The target is PhoU, a phosphate-specific transport system accessory protein from a candidate division WOR-3 bacterium: MLEDKIKELNTEILEYHAHVSNMFKQSIEGLLTRNPDLLKKVIEKDEPYANEKENLIDELCLDFIALYSPKAKILRTVTMILKMNNDLERVGDHATNIAQSALTLINYPEIKELYALISIMASKTLEMLRESLEAYMKEDITLATSVLKKDDDIDRLNQEIVKKSTSLCSQQLINPEMLIEFTSVSSNIERVADHATNLAEDVIYAVSGKIYRHGHFKDNLDTSP

The starting design is a 63-residue minibinder: DEEKEEEAEALAIIMYLILKKMKRNPKNSSYYKKIFYEIFEQLEKIIGDEDKAFEKLYKIIKQ

Backbone model:
Amino acid sequence: MLEDKIKELNTEILEYHAHVSNMFKQSIEGLLTRNPDLLKKVIEKDEPYANEKENLIDELCLDFIALYSPKAKILRTVTMILKMNNDLERVGDHATNIAQSALTLINYPEIKELYALISIMASKTLEMLRESLEAYMKEDITLATSVLKKDDDIDRLNQEIVKKSTSLCSQQLINPEMLIEFTSVSSNIERVADHATNLAEDVIYAVSGKIYRHGHFKDNLDTSP
Amino acid sequence: DEEKEEEAEALAIIMYLILKKMKRNPKNSSYYKKIFYEIFEQLEKIIGDEDKAFEKLYKIIKQ
Repeated sequence: MLEDKIKELNTEILEYHAHVSNMFKQSIEGLLTRNPDLLKKVIEKDEPYANEKENLIDELCLDFIALYSPKAKILRTVTMILKMNNDLERVGDHATNIAQSALTLINYPEIKELYALISIMASKTLEMLRESLEAYMKEDITLATSVLKKDDDIDRLNQEIVKKSTSLCSQQLINPEMLIEFTSVSSNIERVADHATNLAEDVIYAVSGKIYRHGHFKDNLDTSP
Repeated sequence: DEEKEEEAEALAIIMYLILKKMKRNPKNSSYYKKIFYEIFEQLEKIIGDEDKAFEKLYKIIKQ
């Protein structure tokens, strides 16, 4: 019974992760291919579904904790799923924001250099989301730690897009609305990457807590590189 | 013991998440409130003292 419930929770969080990752992917694809129908689908169909999934997973986790009073490893697992649910909802929100900005941007001429930078930034961010889920499934601290290190690349790309957009606007090569929307897209991508690092941190916490508490592992919080 | 401390911390974190969810989802407020108090009861049983259970939660909220 408890094992079946945990299996259900894991199935639901995996499906939710896939849904919001696809929302993010399609919001970027809709921008880069200038496809308003794809962008509207993210906003009008995928976002309401993501909200329904979030509520379902919350209820499953909270009802489980209230009904069964789980201890130790089971409680840690359900707590982690609940924390992941919160981060995934934010990924969905940011994907929706990207789609909304993209609906405005595709009415303007394509700015090839900014589109190229956004494409690179989004590709790296999607990789971080994928790797954070893989680290969760495999309980892989090494992979989770590598996700944390990749955030520096995302921060650098965000800064580059903001700087380039600002420069283009000051040269009157894009208007202020375009500047706002390009920087909004970049900021929302960076926020998705932040949430991927939160997922990776949750994996490290869950695995380290188990190892630290009972493993008699020589882990004194100081690990050599 | 160490296991009980970890469980108390996890329950307190969950209660904090419930408070945040109530702010964002007013329609579900009665459900979240019910679950909040049921989880607090679990926290109190682990800690063995109601005031210390509140203190644990308060520390998480204040951070």

The site on PhoU is mostly helical. It offers an acidic stretch (Glu54, Asp58, Glu59, Asp63), a hydrophobic surface (Leu62, Ile65, Ala66, Ala72, Leu75) with Arg76 and Thr79 nearby, and a loop from Ser69 to Lys71. Every structure and binding outcome here is a computer prediction, and none has been measured. Each mutant is made from the best design so far, called the template, and compared with it. Our first template is the starting design, which has no reliable placement on the target.

What is Leu11Trp, in the binder's first helix, likely to do to binding, given a leucine with no known partners? Likely diminish it. The mutant cannot be placed reliably either, so no contact explains the decline.

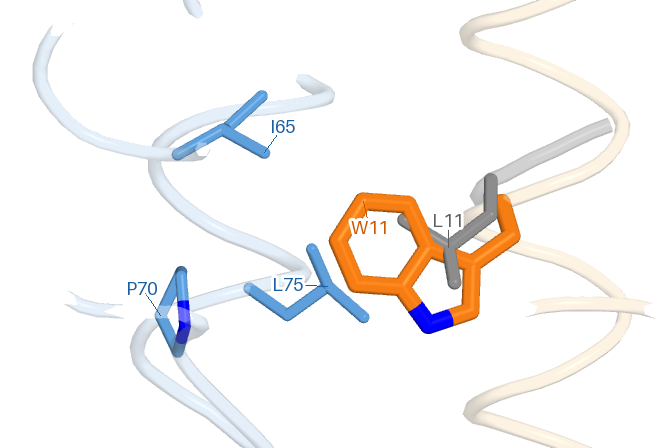
Leu11Trp is shown with the old side chain in gray, the new one in orange, and target residues Ile65, Pro70 and Leu75 in blue. The close-ups each come from a single predicted structure, whose polar contacts are dashed; the text follows the consensus of the predictions, so the two can differ.

Gln42, in the binder's second helix, has no contacts we can yet trust. Does predicted binding survive Gln42Glu intact? No, it weakens. A neutral amide becomes a negative charge, which might sit badly near an acidic site, but without a settled pose that is a guess.

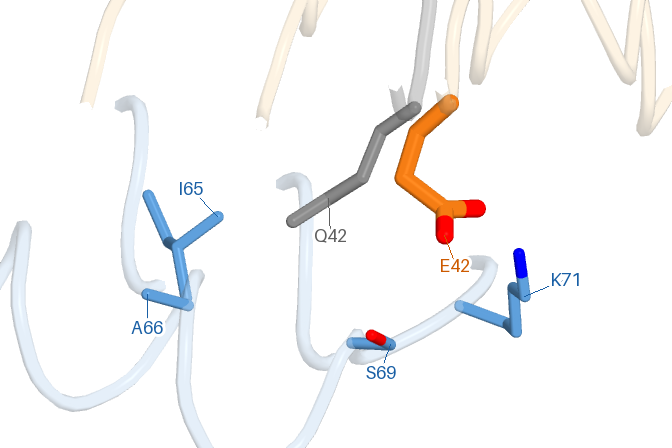
Gln42Glu is shown with target residues Ile65, Ala66, Ser69 and Lys71.

Suppose we can afford only mutants predicted to bind better. Does Glu3Trp, replacing a first-helix glutamate with unknown partners, qualify? It doesn't; computed binding is about flat. Even with a large aromatic side chain here, the binder finds no definite position.

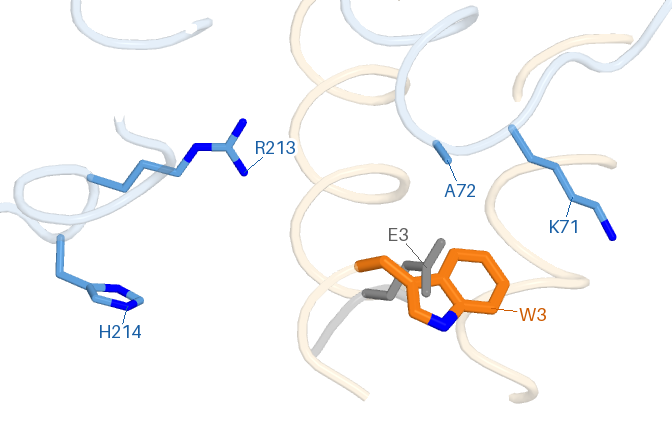
Glu3Trp is shown with target residues Lys71, Ala72, Arg213 and His214.

Is Ile39His, at a second-helix position whose contacts are also uncertain, predicted to strengthen or weaken binding? To weaken it. The pose stays unresolved, so we cannot tell whether losing a hydrophobic side chain harms the interface or the binder's own packing.

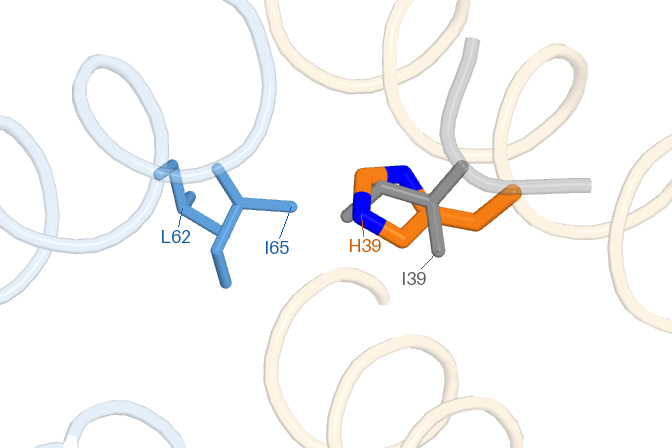
Ile39His is shown with target residues Leu62 and Ile65.

Glu2 sits at the start of the binder's first helix, with no established partner. Does Glu2Asn favour predicted binding or disfavour it? Neither, it seems. Removing this charge leaves the placement as doubtful as before.

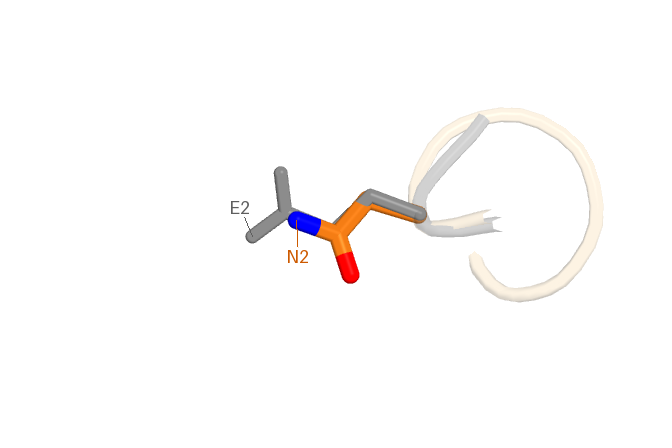
Glu2Asn is shown with the old binder laid onto the new pose and no target residue near enough to draw.

Arg24, far along the same helix, likewise has no dependable contacts. Is Arg24Lys expected to bind worse than the template? No, it is roughly equivalent. The lysine is modelled in a salt bridge with the target's Glu89, but trading one positive side chain for another brings no clear benefit, and arginine stays.

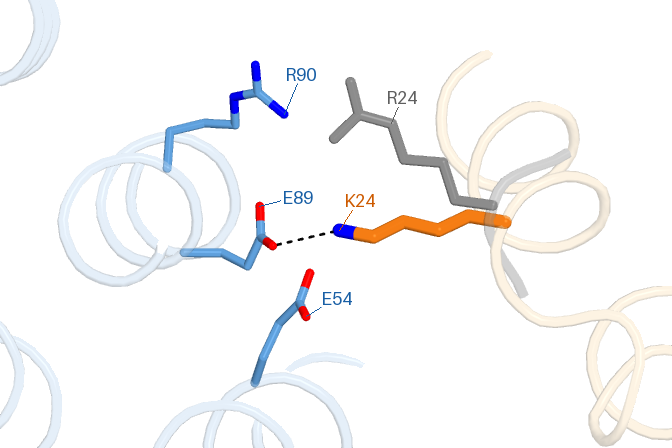
Arg24Lys is shown with target residues Glu54, Glu89 and Arg90.

Still on the starting design, take Glu7, a first-helix residue with no assignable contacts. What is Glu7Met likely to do to binding? Likely enhance it, and greatly. The binder now has a credible pose, with Met7 lying against the target's Lys71, Ala72 and Leu75. A flexible, nonpolar chain probably suits this patch better than a carboxylate, which is costly to strip of water. This mutant becomes the template.

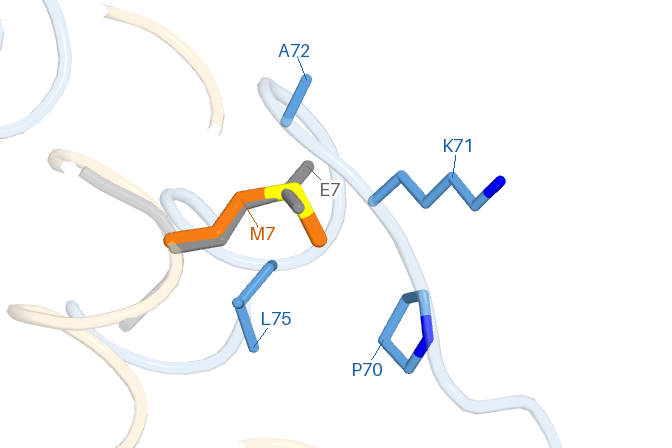
Glu7Met is shown with target residues Pro70, Lys71, Ala72 and Leu75.

In this template, the binder's Leu11 rests on the target's Leu75. Does predicted binding come through Leu11Tyr intact? No, it weakens. Tyrosine still reaches Leu75, but on the binder's second helix Glu38 loses the target's Ala66, and Gln42 loses its hydrogen bonds to the target's Ser69 and Ile65 backbone. Since tryptophan also did worse here, a bulky ring may keep the two helices from seating together.

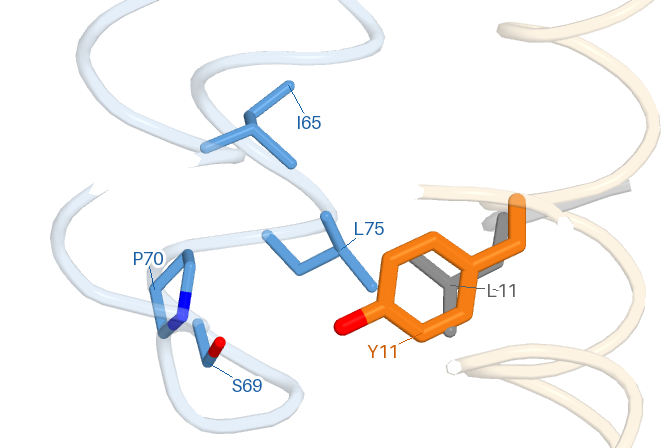
Leu11Tyr is shown with target residues Ile65, Ser69, Pro70 and Leu75.

Met7Phe puts a ring where the binder's methionine meets the target's Lys71, Ala72 and Leu75. If only predicted gains earn a place, does it qualify? It doesn't; computed binding falls sharply. The pose becomes uncertain again, suggesting that hydrophobicity alone is not enough and that shape matters at this position.

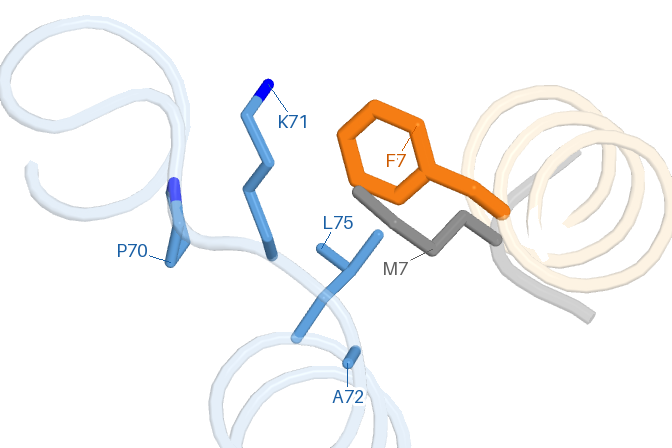
Met7Phe is shown with target residues Pro70, Lys71, Ala72 and Leu75.

Tyr31, in the binder's second helix, leans on the target's Glu59 and Asp63 and hydrogen-bonds to the latter. Is Tyr31Phe predicted to strengthen or weaken binding? To weaken it greatly. The binder can no longer be placed with confidence. Only a hydroxyl has gone, so its bond to Asp63 is probably an important anchor.

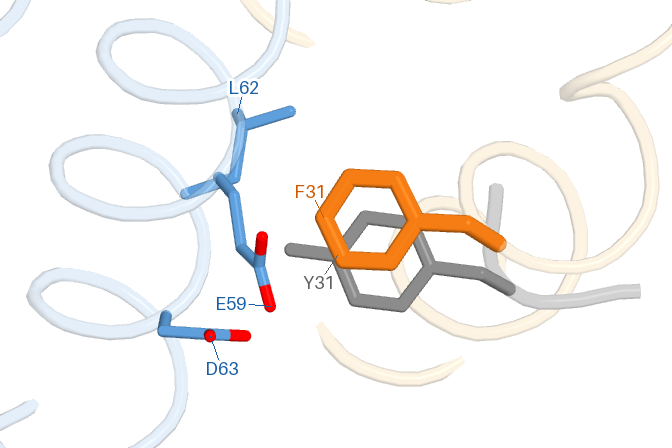
Tyr31Phe is shown with target residues Glu59, Leu62 and Asp63.

Leu17, in the binder's first helix, only grazes the target's Leu82 and Lys83. Does Leu17His favour predicted binding or disfavour it? It favours it strongly. His17 hydrogen-bonds to the target's Asp58, and the pose shifts. The binder's Ile13 now meets the target's Phe217 and Lys218, and its Lys21 hydrogen-bonds to the target's Asn55. In exchange, its Ile14 leaves the target's Ile65 and Leu82, and its Arg24 loses a salt bridge to the target's Glu54. A polar partner for the acidic stretch plausibly serves better than an underused leucine, though the rearrangement may also contribute. His17 joins Met7 in the template.

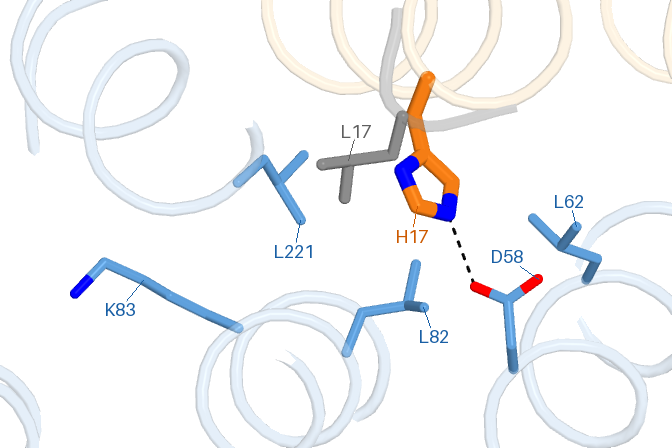
Leu17His is shown with target residues Asp58, Leu62, Leu82 and Lys83.

The binder's Ala10, a turn along from Met7, touches the target's Leu75. Is Ala10Leu expected to bind worse than the template? No, it is predicted to bind better. Leucine keeps Leu75 and extends to the target's Arg76 and Thr79, probably filling space that alanine leaves empty. The binder's Ile14 also regains the target's Ile65, while its Ile39 parts from the target's Ala66. Leu10 is carried forward.

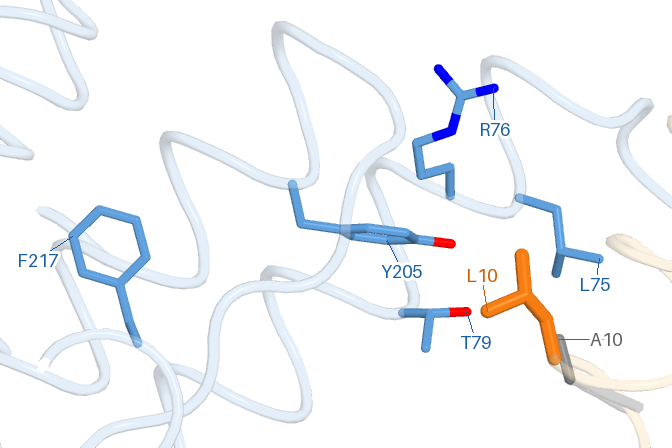
Ala10Leu is shown with target residues Leu75, Arg76, Thr79, Tyr205 and Phe217.

With that leucine spanning the target's Leu75, Arg76 and Thr79, what is Leu10Ser likely to do to binding? Likely diminish it. Serine, like alanine, reaches only Leu75. Both small residues trail leucine, which supports the idea that this position rewards nonpolar reach.

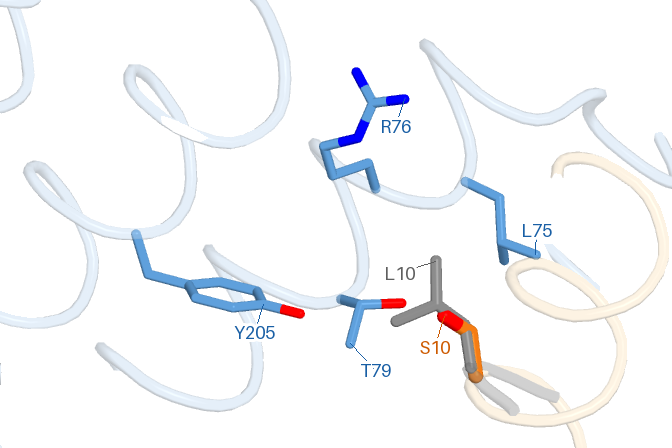
Leu10Ser is shown with target residues Leu75, Arg76, Thr79 and Tyr205.

Lys4, early in the binder's first helix, makes no lasting contact with PhoU. Does predicted binding survive Lys4Arg? Yes, essentially intact. Arginine keeps the charge and finds no regular partner either, which probably explains the indifference. The template retains lysine.

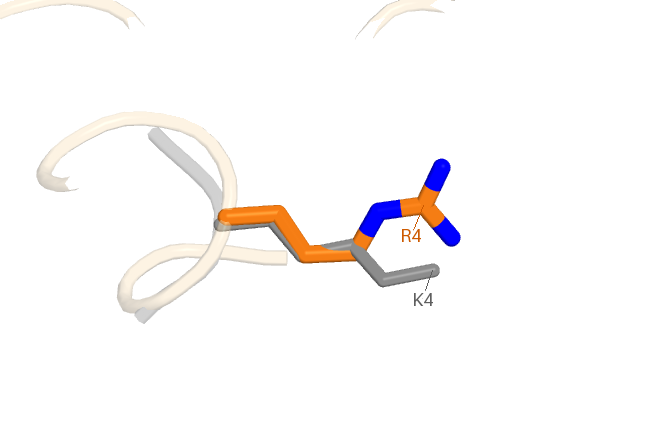
Lys4Arg is shown with no target residue near enough to draw.

Ile47, in the binder's second helix, has no consistent hold on the target. On a budget reserved for predicted improvements, does Ile47Val qualify? It doesn't; modelled binding stays about level. Valine is no more engaged, so the lost carbon seems to matter little to the interface.

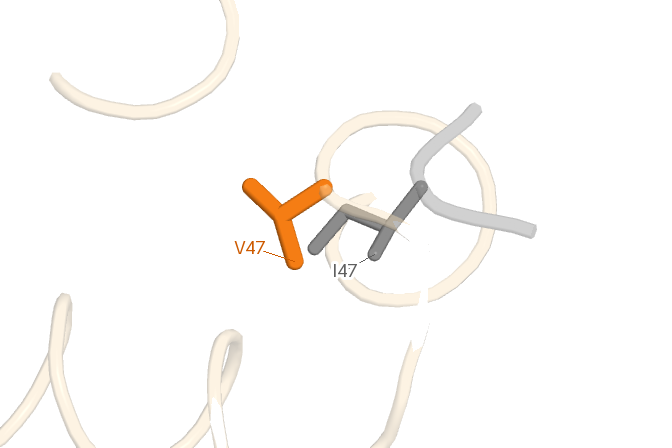
Ile47Val is shown with no target residue in drawing range.

Asn28, in the loop between the binder's helices, just brushes the target's Glu59. Is Asn28Gln predicted to strengthen or weaken binding? Neither; it stays about the same. The longer amide hydrogen-bonds to Glu59, and the binder's Ile39 recovers the target's Ala66. These added contacts do not explain the flat result, and the mutation is not kept.

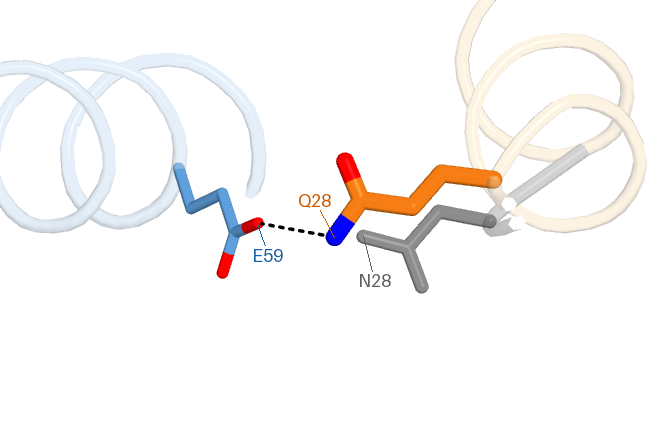
Asn28Gln is shown with target residue Glu59.

With Leu10 and His17 in place, the binder's Met7 still lies against the target's Lys71, Ala72 and Leu75. Is Met7Phe expected to bind worse than this template? Yes, far worse. The ring touches Lys71 and Leu75 but misses Ala72. The binder's Glu3 also loses Ala72, and its Ile14 loses the target's Thr79. Phenylalanine has now done badly in two backgrounds, probably because a rigid ring cannot follow this surface as methionine does.

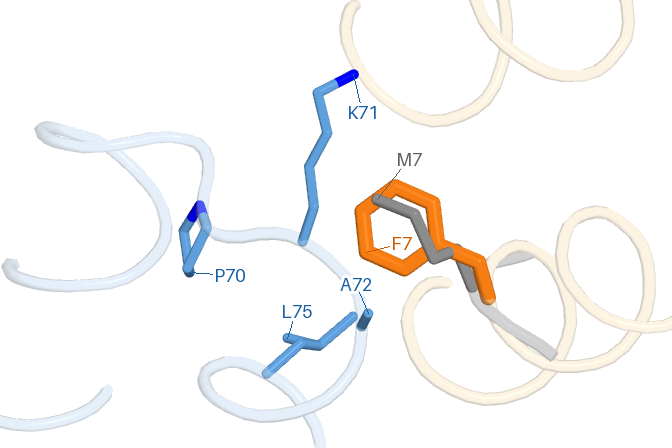
Met7Phe is shown with target residues Pro70, Lys71, Ala72 and Leu75, the old binder laid onto the new pose.

The best design overall carries Glu7Met, Ala10Leu and Leu17His, has a confidently modelled interface, and is predicted to bind far better than the start: DEEKEEMAELLAIIMYHILKKMKRNPKNSSYYKKIFYEIFEQLEKIIGDEDKAFEKLYKIIKQ

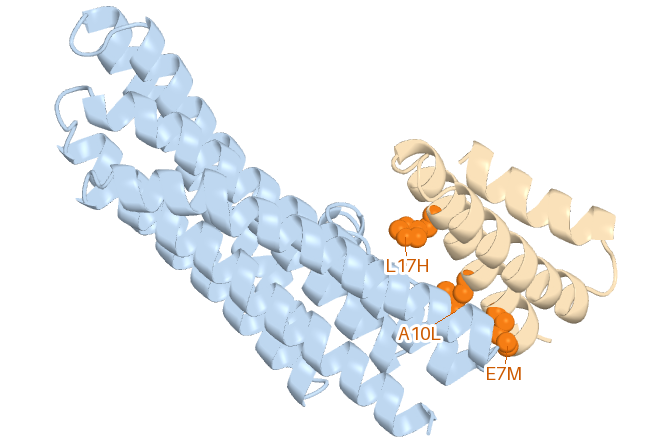
The whole final complex is shown with the target in pale blue, the binder in pale orange, and side chains that differ from the start as orange spheres.

So what does PhoU want from a binder? The predictions favour nonpolar, non-aromatic side chains on the first helix around the target's Leu75: flexible methionine at binder position 7 and leucines at 10 and 11. The binder's Ile14 and Ile18 continue that face, and its Glu6 pairs with the target's Arg76 and Tyr205, though no mutant tests these three.

At the acidic stretch, the predictions favour hydrogen-bond donors: the binder's His17 for the target's Asp58, and its Tyr31 for the target's Asp63. The binder's Lys21, also untested, adds salt bridges to the target's Glu54 and Asp58. On the second helix, hydrophobic Ile39 and neutral Gln42 are preferred, both meeting the target's Ile65 and the glutamine also bonding to its Ser69, although each was varied only before a pose emerged.

The changes to avoid, by these predictions, are phenylalanine at binder position 7, bulky rings at 11, small residues at 10, loss of the hydroxyl at 31, histidine at 39 and glutamate at 42. The mutations tried at 2, 3, 4, 24, 28 and 47 make little computed difference, even when they add a contact.